The target is a DUF6894 family protein from Acetobacteraceae.

Target sequence: MPKYFFHVHDGRSPPDHRGTDFPDLLAARVEAARYGGELLQAHAQTFWNDDEWTIEVTNETGLTLFTLIFMATDAPTLQYRAPTPPRP

Starting nanobody, numbered sequentially along its chain: QVQLQESGGGLVQAGGSLRLSCAASGSIGKILRTGWYRQAPGKLRELVAAIFSSGTTSYADSVKGRFTISRDNAKNTVYLQMNSLKAEDTAVYYCNAEILDSDILYEYWGQGTQVTVSS

All structures here are computed, and the effects on binding are estimates drawn from them, untested by experiment.

## Candidate 1: S58L

The computed result for S58L, in the binder's CDR2, is far weaker binding than that of the starting design, which remains the incumbent, or best design so far. Ser58 hydrogen-bonds to the backbone of target Asp21. Leucine is bulkier and has no hydroxyl to make that bond, which may explain the loss, but the variant cannot be placed reliably on the target.

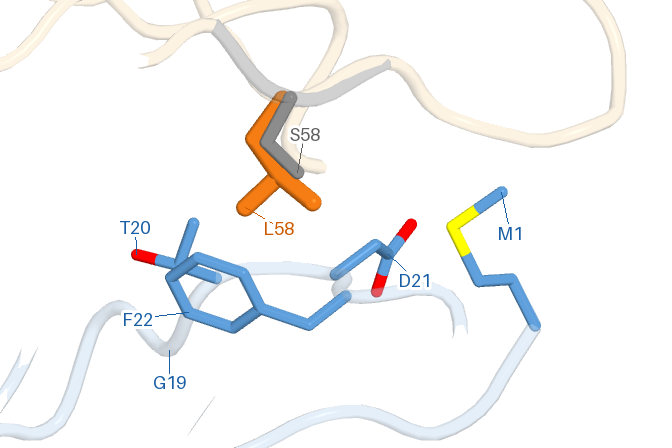
S58L laid onto the earlier design's pose, with the old side chain gray, the new one orange and target residues, including Thr20, Asp21 and Phe22, blue. These views use one predicted model apiece and draw its polar contacts as dashes; a bond that most other predictions lack is treated as absent in the text.

## Candidate 2: I104T

The substitution is I104T, in CDR3, and its predicted effect is a tighter hold on the target. Isoleucine and threonine both rest against target Arg12, so the contacts alone do not explain the gain. A smaller, polar side chain may simply be a better neighbor for a charged loop residue. Thr104 is carried forward in the new incumbent.

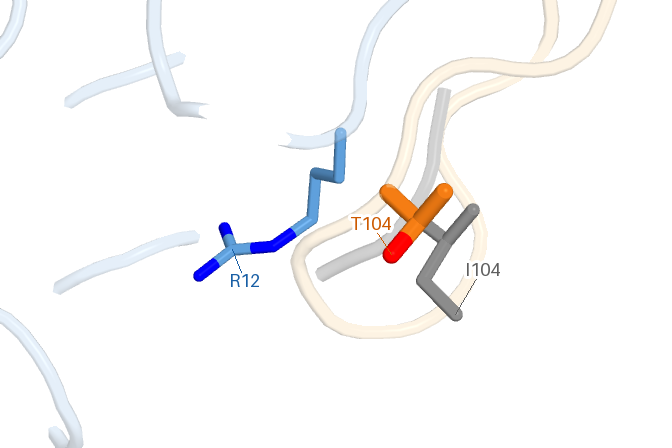
I104T beside target Arg12.

## Candidate 3: N96W

Compared with the incumbent, the CDR3 variant N96W ranks lower for predicted binding. Asn96 only grazes target Arg18, whereas tryptophan packs against it. Elsewhere, binder Tyr37 gains a hydrogen bond to that arginine's backbone, while binder Arg33 gains contact with target Tyr35 and loses its hydrogen bond to target Thr20. The large ring may disturb its neighbors more than the added contact is worth, and Asn96 stays.

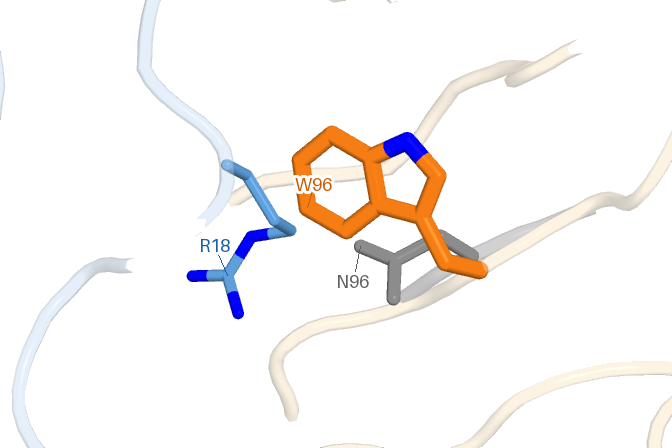
N96W next to target Arg18.

## Candidate 4: T56S

Carrying T56S in CDR2, the binder is expected to bind worse than the incumbent. Serine preserves the hydrogen bonds to Glu31 and Arg34 on a target helix, but loses threonine's packing against Glu31. The two side chains differ by just a methyl group, which suggests that this small nonpolar contact contributes alongside the hydroxyl. Thr56 is kept.

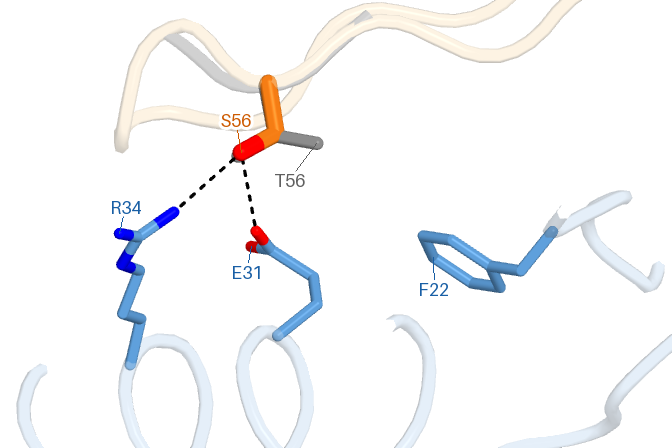
T56S with target Phe22, Glu31 and Arg34.

## Candidate 5: E98Y

With E98Y in CDR3, the interface is predicted to be far worse than the incumbent's. Glu98 forms a salt bridge with target Arg18 and a hydrogen bond with target Tyr35. The variant has no trustworthy bound arrangement, so its contacts are unknown. An uncharged tyrosine cannot replace the salt bridge, however, which is a plausible cause. The binder retains Glu98.

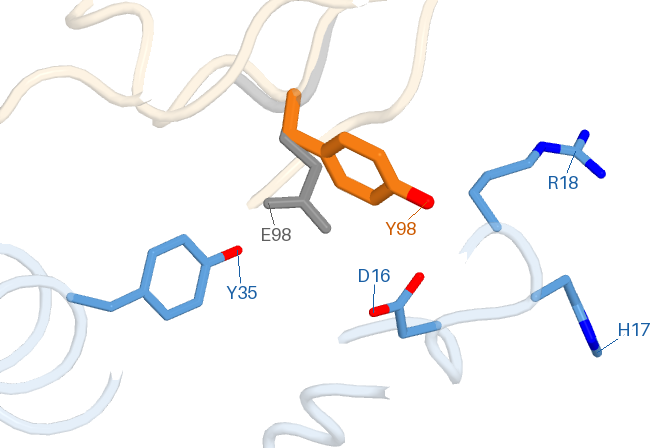
E98Y among target Asp16, His17, Arg18 and Tyr35.

## Candidate 6: F52Y

Predicted affinity for the CDR2 variant F52Y drops sharply. Phe52 nestles among target Phe6, Thr20, Phe22, Glu31 and Tyr35. Tyrosine keeps these contacts and adds a hydrogen bond to Thr20, while binder Asn96 gains packing against target Arg18.

Nothing in those contacts accounts for the drop. One possibility is that stripping water from a hydroxyl and fitting it into this largely aromatic patch costs more than the new bond returns. Phe52 stays.

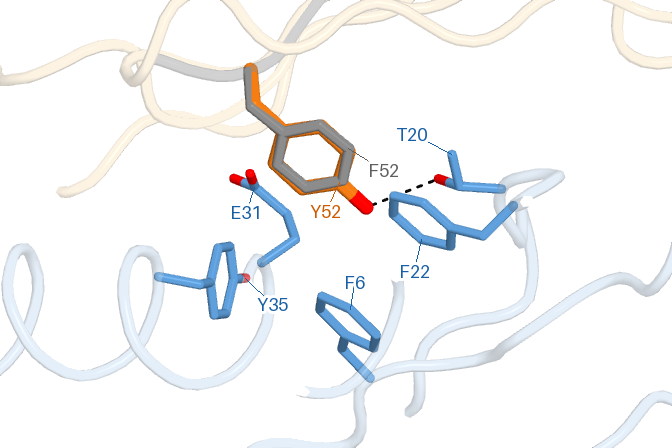
F52Y amid target Phe6, Thr20, Phe22, Glu31 and Tyr35.

## Candidate 7: L105M

For L105M, in CDR3, computed binding is essentially unaltered. Leucine makes only glancing contact with target Val8, Ser13, Pro14 and Tyr35, and methionine does the same. Exchanging similarly sized hydrophobic side chains apparently matters little where the fit is this loose. With no advantage to carry forward, the incumbent keeps Leu105.

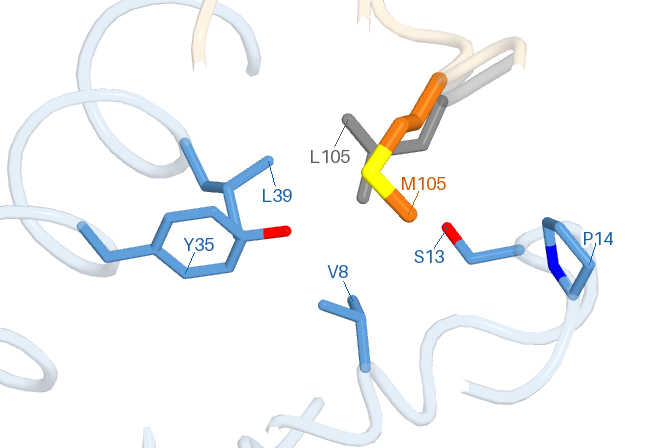
L105M near target Val8, Ser13, Pro14, Tyr35 and Leu39.

## Candidate 8: E107Y

The change is E107Y, in CDR3, and the modeled hold on the target loosens. Glu107 lies against target Arg18 and forms a salt bridge with it. Tyrosine contacts target Pro14 instead, and binder Trp109 also loses its packing against the arginine. A ring touching proline seems a poor trade for a charge pair and the packing around it, so Glu107 remains.

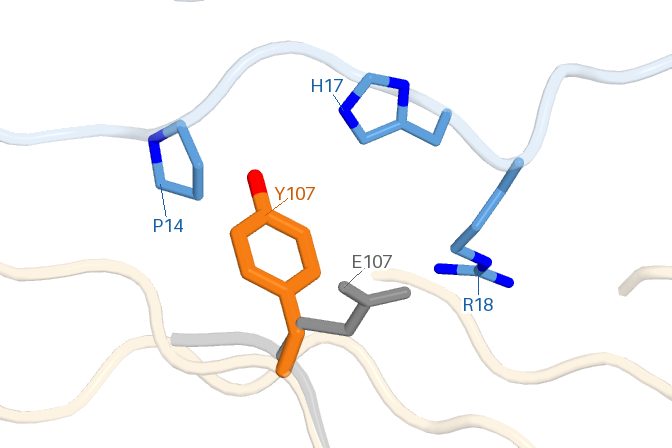
E107Y with target Pro14, His17 and Arg18.

## Candidate 9: L32Y

Set against the incumbent, the CDR1 variant L32Y ranks far lower for predicted binding. Like leucine, tyrosine sits on the helical target residues Tyr35, Glu38 and Leu39, so the differences lie elsewhere. Although binder Asn96 gains contact with target Arg18, binder Phe52, Leu100 and Asp103 lose their packing against target Phe6, Leu39 and His43, respectively. The rigid ring may be wedging other parts of the interface apart, and the substitution is dropped.

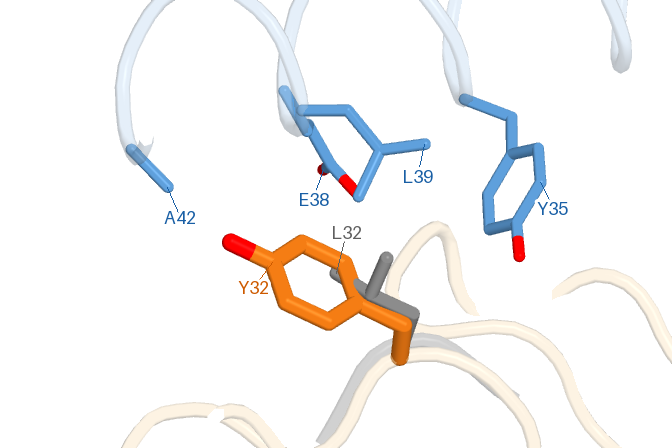
L32Y beside target Tyr35, Glu38, Leu39 and Ala42.

## Candidate 10: L32M

With L32M at the same CDR1 position, the binder is predicted to bind better than the incumbent. Methionine covers target Tyr35, Glu38 and Leu39, as leucine does. Binder Asn96 again gains contact with target Arg18, this time without the losses seen with tyrosine. A flexible, unbranched side chain can probably follow the helix surface without displacing its neighbors. Met32 joins Thr104 in the new incumbent.

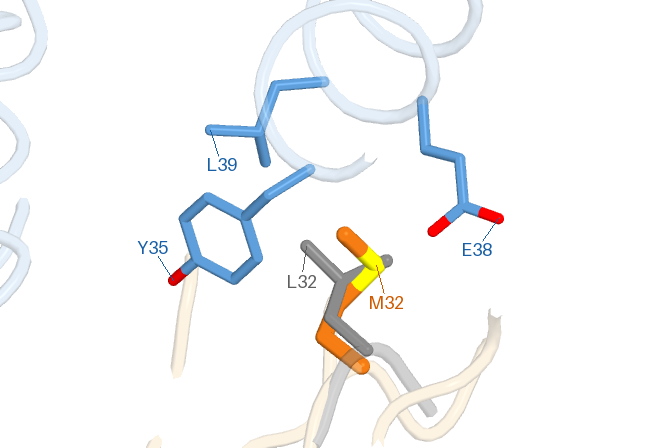
L32M beside target Tyr35, Glu38 and Leu39.

## Candidate 11: E98W

The modeled interface for E98W, in CDR3, is much poorer than that of the incumbent. Tryptophan lies against target Pro14 and Asp16, giving up glutamate's salt bridge to target Arg18, its hydrogen bond to target Tyr35 and its packing against both.

Among other shifts, binder Lys30 trades its salt bridge with target Glu38 for simple packing, and binder Phe52 loses contact with target Phe6. New CDR3 contacts with target His43 and Ser13 apparently cannot compensate. As with tyrosine, the missing carboxylate is a likely cause, and Glu98 stays.

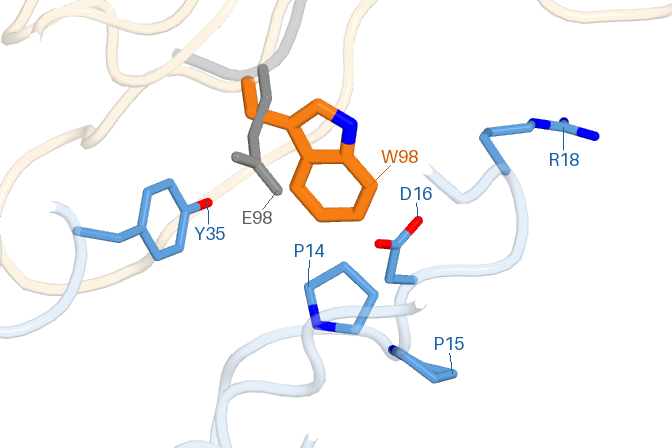
E98W among target Pro14, Pro15, Asp16, Arg18 and Tyr35.

## Candidate 12: L100T

Predicted affinity rises for the CDR3 variant L100T. Leucine packs against target Leu39 and Ala42, while threonine keeps the first contact and hydrogen-bonds to target His43. The adjoining binder backbone also gains hydrogen bonds, from Asp101 to target His43 and from Ser102 to target Thr46.

In exchange, binder Lys30 goes from a salt bridge to packing with target Glu38, and binder Asn96 and Asp103 lose their packing against target Arg18 and His43, respectively. The smaller, polar residue may let the loop settle along the helix, where the new bonds outweigh those losses. The incumbent now carries Thr100 as well.

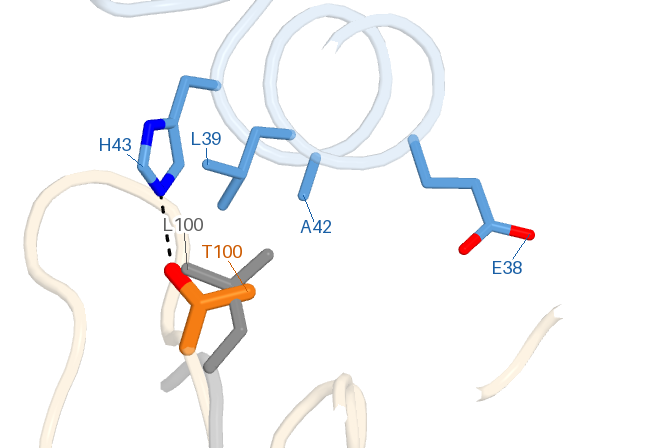
L100T with target Glu38, Leu39, Ala42 and His43.

## Candidate 13: S102D

Binding computed for S102D, in CDR3, is about the same as the incumbent's. Both serine and aspartate hydrogen-bond to target Thr46 through the binder's backbone. A main-chain bond can survive a change of side chain, which probably explains the tolerance here. Ser102 is retained.

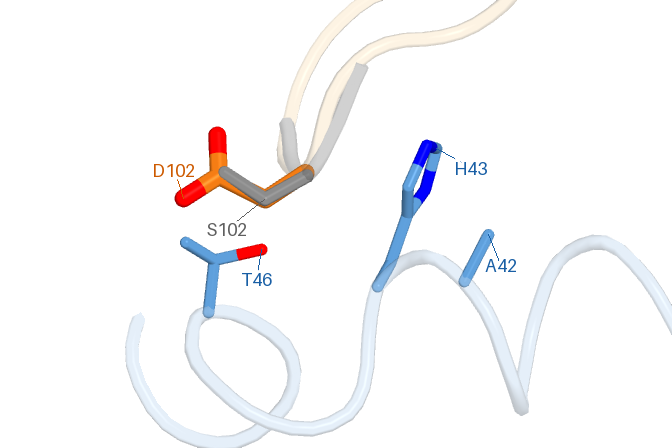
S102D near target Ala42, His43 and Thr46.

## Candidate 14: D103G

The substitution is D103G, in CDR3, and the expected effect is a looser hold. Glycine keeps the backbone hydrogen bond to target Arg12, but loses aspartate's salt bridge with it and the packing against target Arg12 and Thr46. The backbone bonds from binder Asp101 and Ser102 also vanish, although binder Leu105 gains contacts with target Ser13. Besides removing a charge, glycine may make the loop too flexible to stay seated. Asp103 stays.

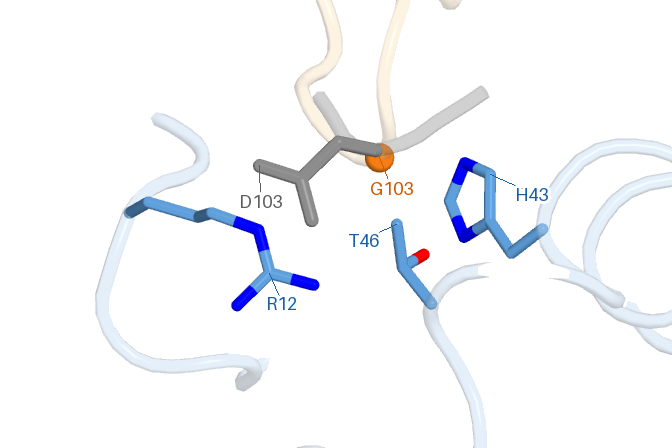
D103G with target Arg12, His43 and Thr46.

## Candidate 15: E98T

Benchmarked against the incumbent, the CDR3 variant E98T ranks far lower for predicted binding. Its position on the target is too uncertain to read contacts from. Threonine is short and neutral, so it is unlikely to reproduce glutamate's links to target Arg18 and Tyr35. Since a small replacement fares badly just as the aromatic ones do, the shared problem appears to be the loss of glutamate's charge and hydrogen bonding. Glu98 is kept.

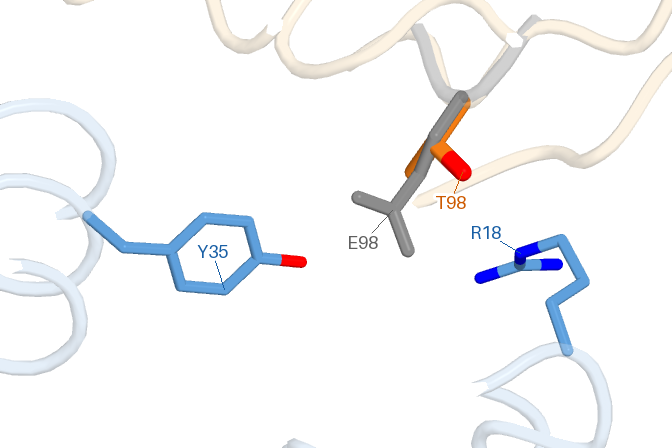
E98T laid onto the earlier design's pose, with target Arg18 and Tyr35.

## Candidate 16: F52Y

Carrying F52Y, now alongside Met32 and Thr100, the binder is expected to bind worse than the incumbent. The CDR2 tyrosine again keeps phenylalanine's packing and adds a hydrogen bond to target Thr20, leaving the decline unexplained by contacts. The penalty is milder than before, but its appearance in both backgrounds supports the idea that this patch disfavors a hydroxyl on the ring. Phe52 remains.

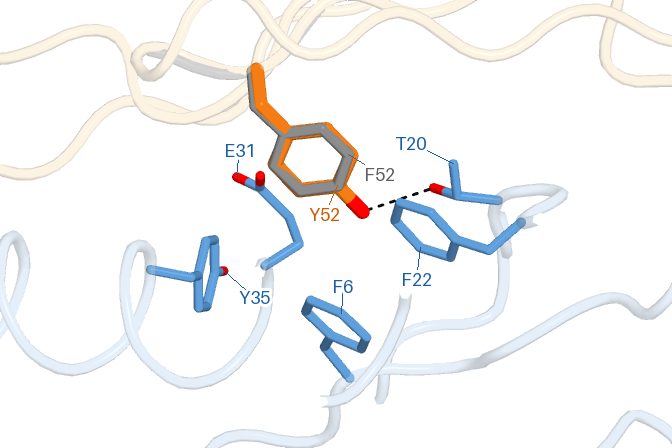
F52Y with target Phe6, Thr20, Phe22, Glu31 and Tyr35.

## Candidate 17: L105F

For L105F, in CDR3, the predicted interface is far worse than the incumbent's. Leucine only brushes the target, whereas phenylalanine presses against target Tyr35 and Leu39. Meanwhile, binder Glu98 loses its packing against Tyr35 and ends up near target Asp16, another negative charge. Given that flexible methionine is tolerated here, the stiff ring may do its harm by crowding that sensitive glutamate. Leu105 stays.

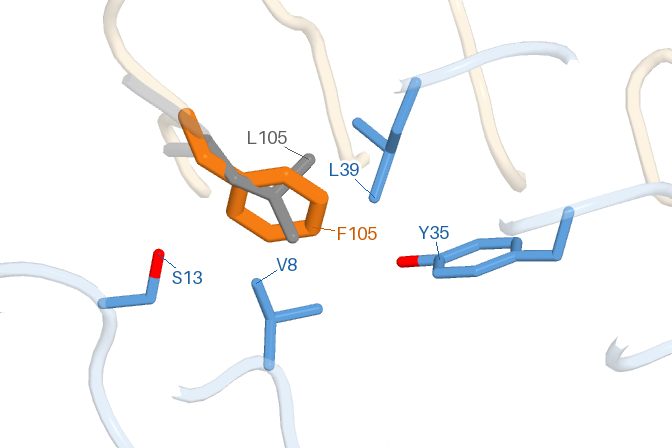
L105F near target Val8, Ser13, Tyr35 and Leu39.

## What the predictions favor

The best design overall combines L32M, L100T and I104T. It is predicted to bind far better than the starting nanobody, with moderate confidence in its modeled interface.

Final sequence: QVQLQESGGGLVQAGGSLRLSCAASGSIGKIMRTGWYRQAPGKLRELVAAIFSSGTTSYADSVKGRFTISRDNAKNTVYLQMNSLKAEDTAVYYCNAEITDSDTLYEYWGQGTQVTVSS

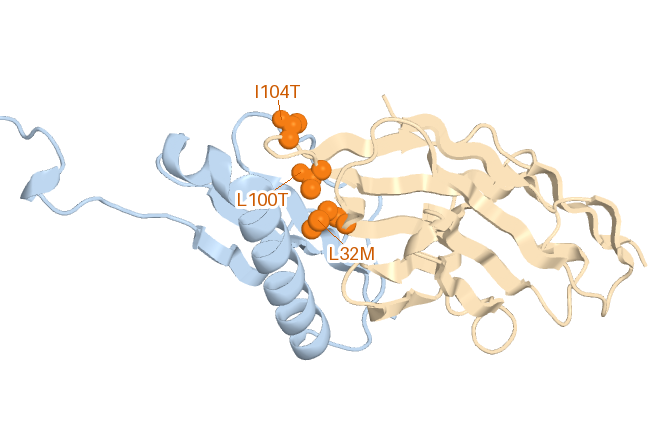
The whole final complex, with the target pale blue, the binder pale orange and the side chains changed by L32M, L100T and I104T as orange spheres.

The predictions favor a binder with nonpolar packing supported by well-placed charges and hydroxyls. Binder Phe52 suits the aromatic patch of target Phe6, Phe22 and Tyr35, and flexible Met32 suits the neighboring helix surface. The target's loop arginines call for acidic partners: binder Glu98 and Glu107 for Arg18, and Asp103 for Arg12, beside which threonine is preferred to isoleucine at binder position 104. Small hydroxyl-bearing residues are favored at binder positions 56, 58 and 100, where they bond to the target's Glu31 and Arg34, its Asp21 backbone and its His43, respectively.

The modeled interface tolerates aspartate at binder position 102 and methionine at 105. It disfavors removing the acidic partners, trimming Thr56 to serine, replacing Ser58 with leucine, adding a hydroxyl to Phe52, or placing aromatic rings at binder positions 32, 96 and 105, even where a ring makes new contacts of its own.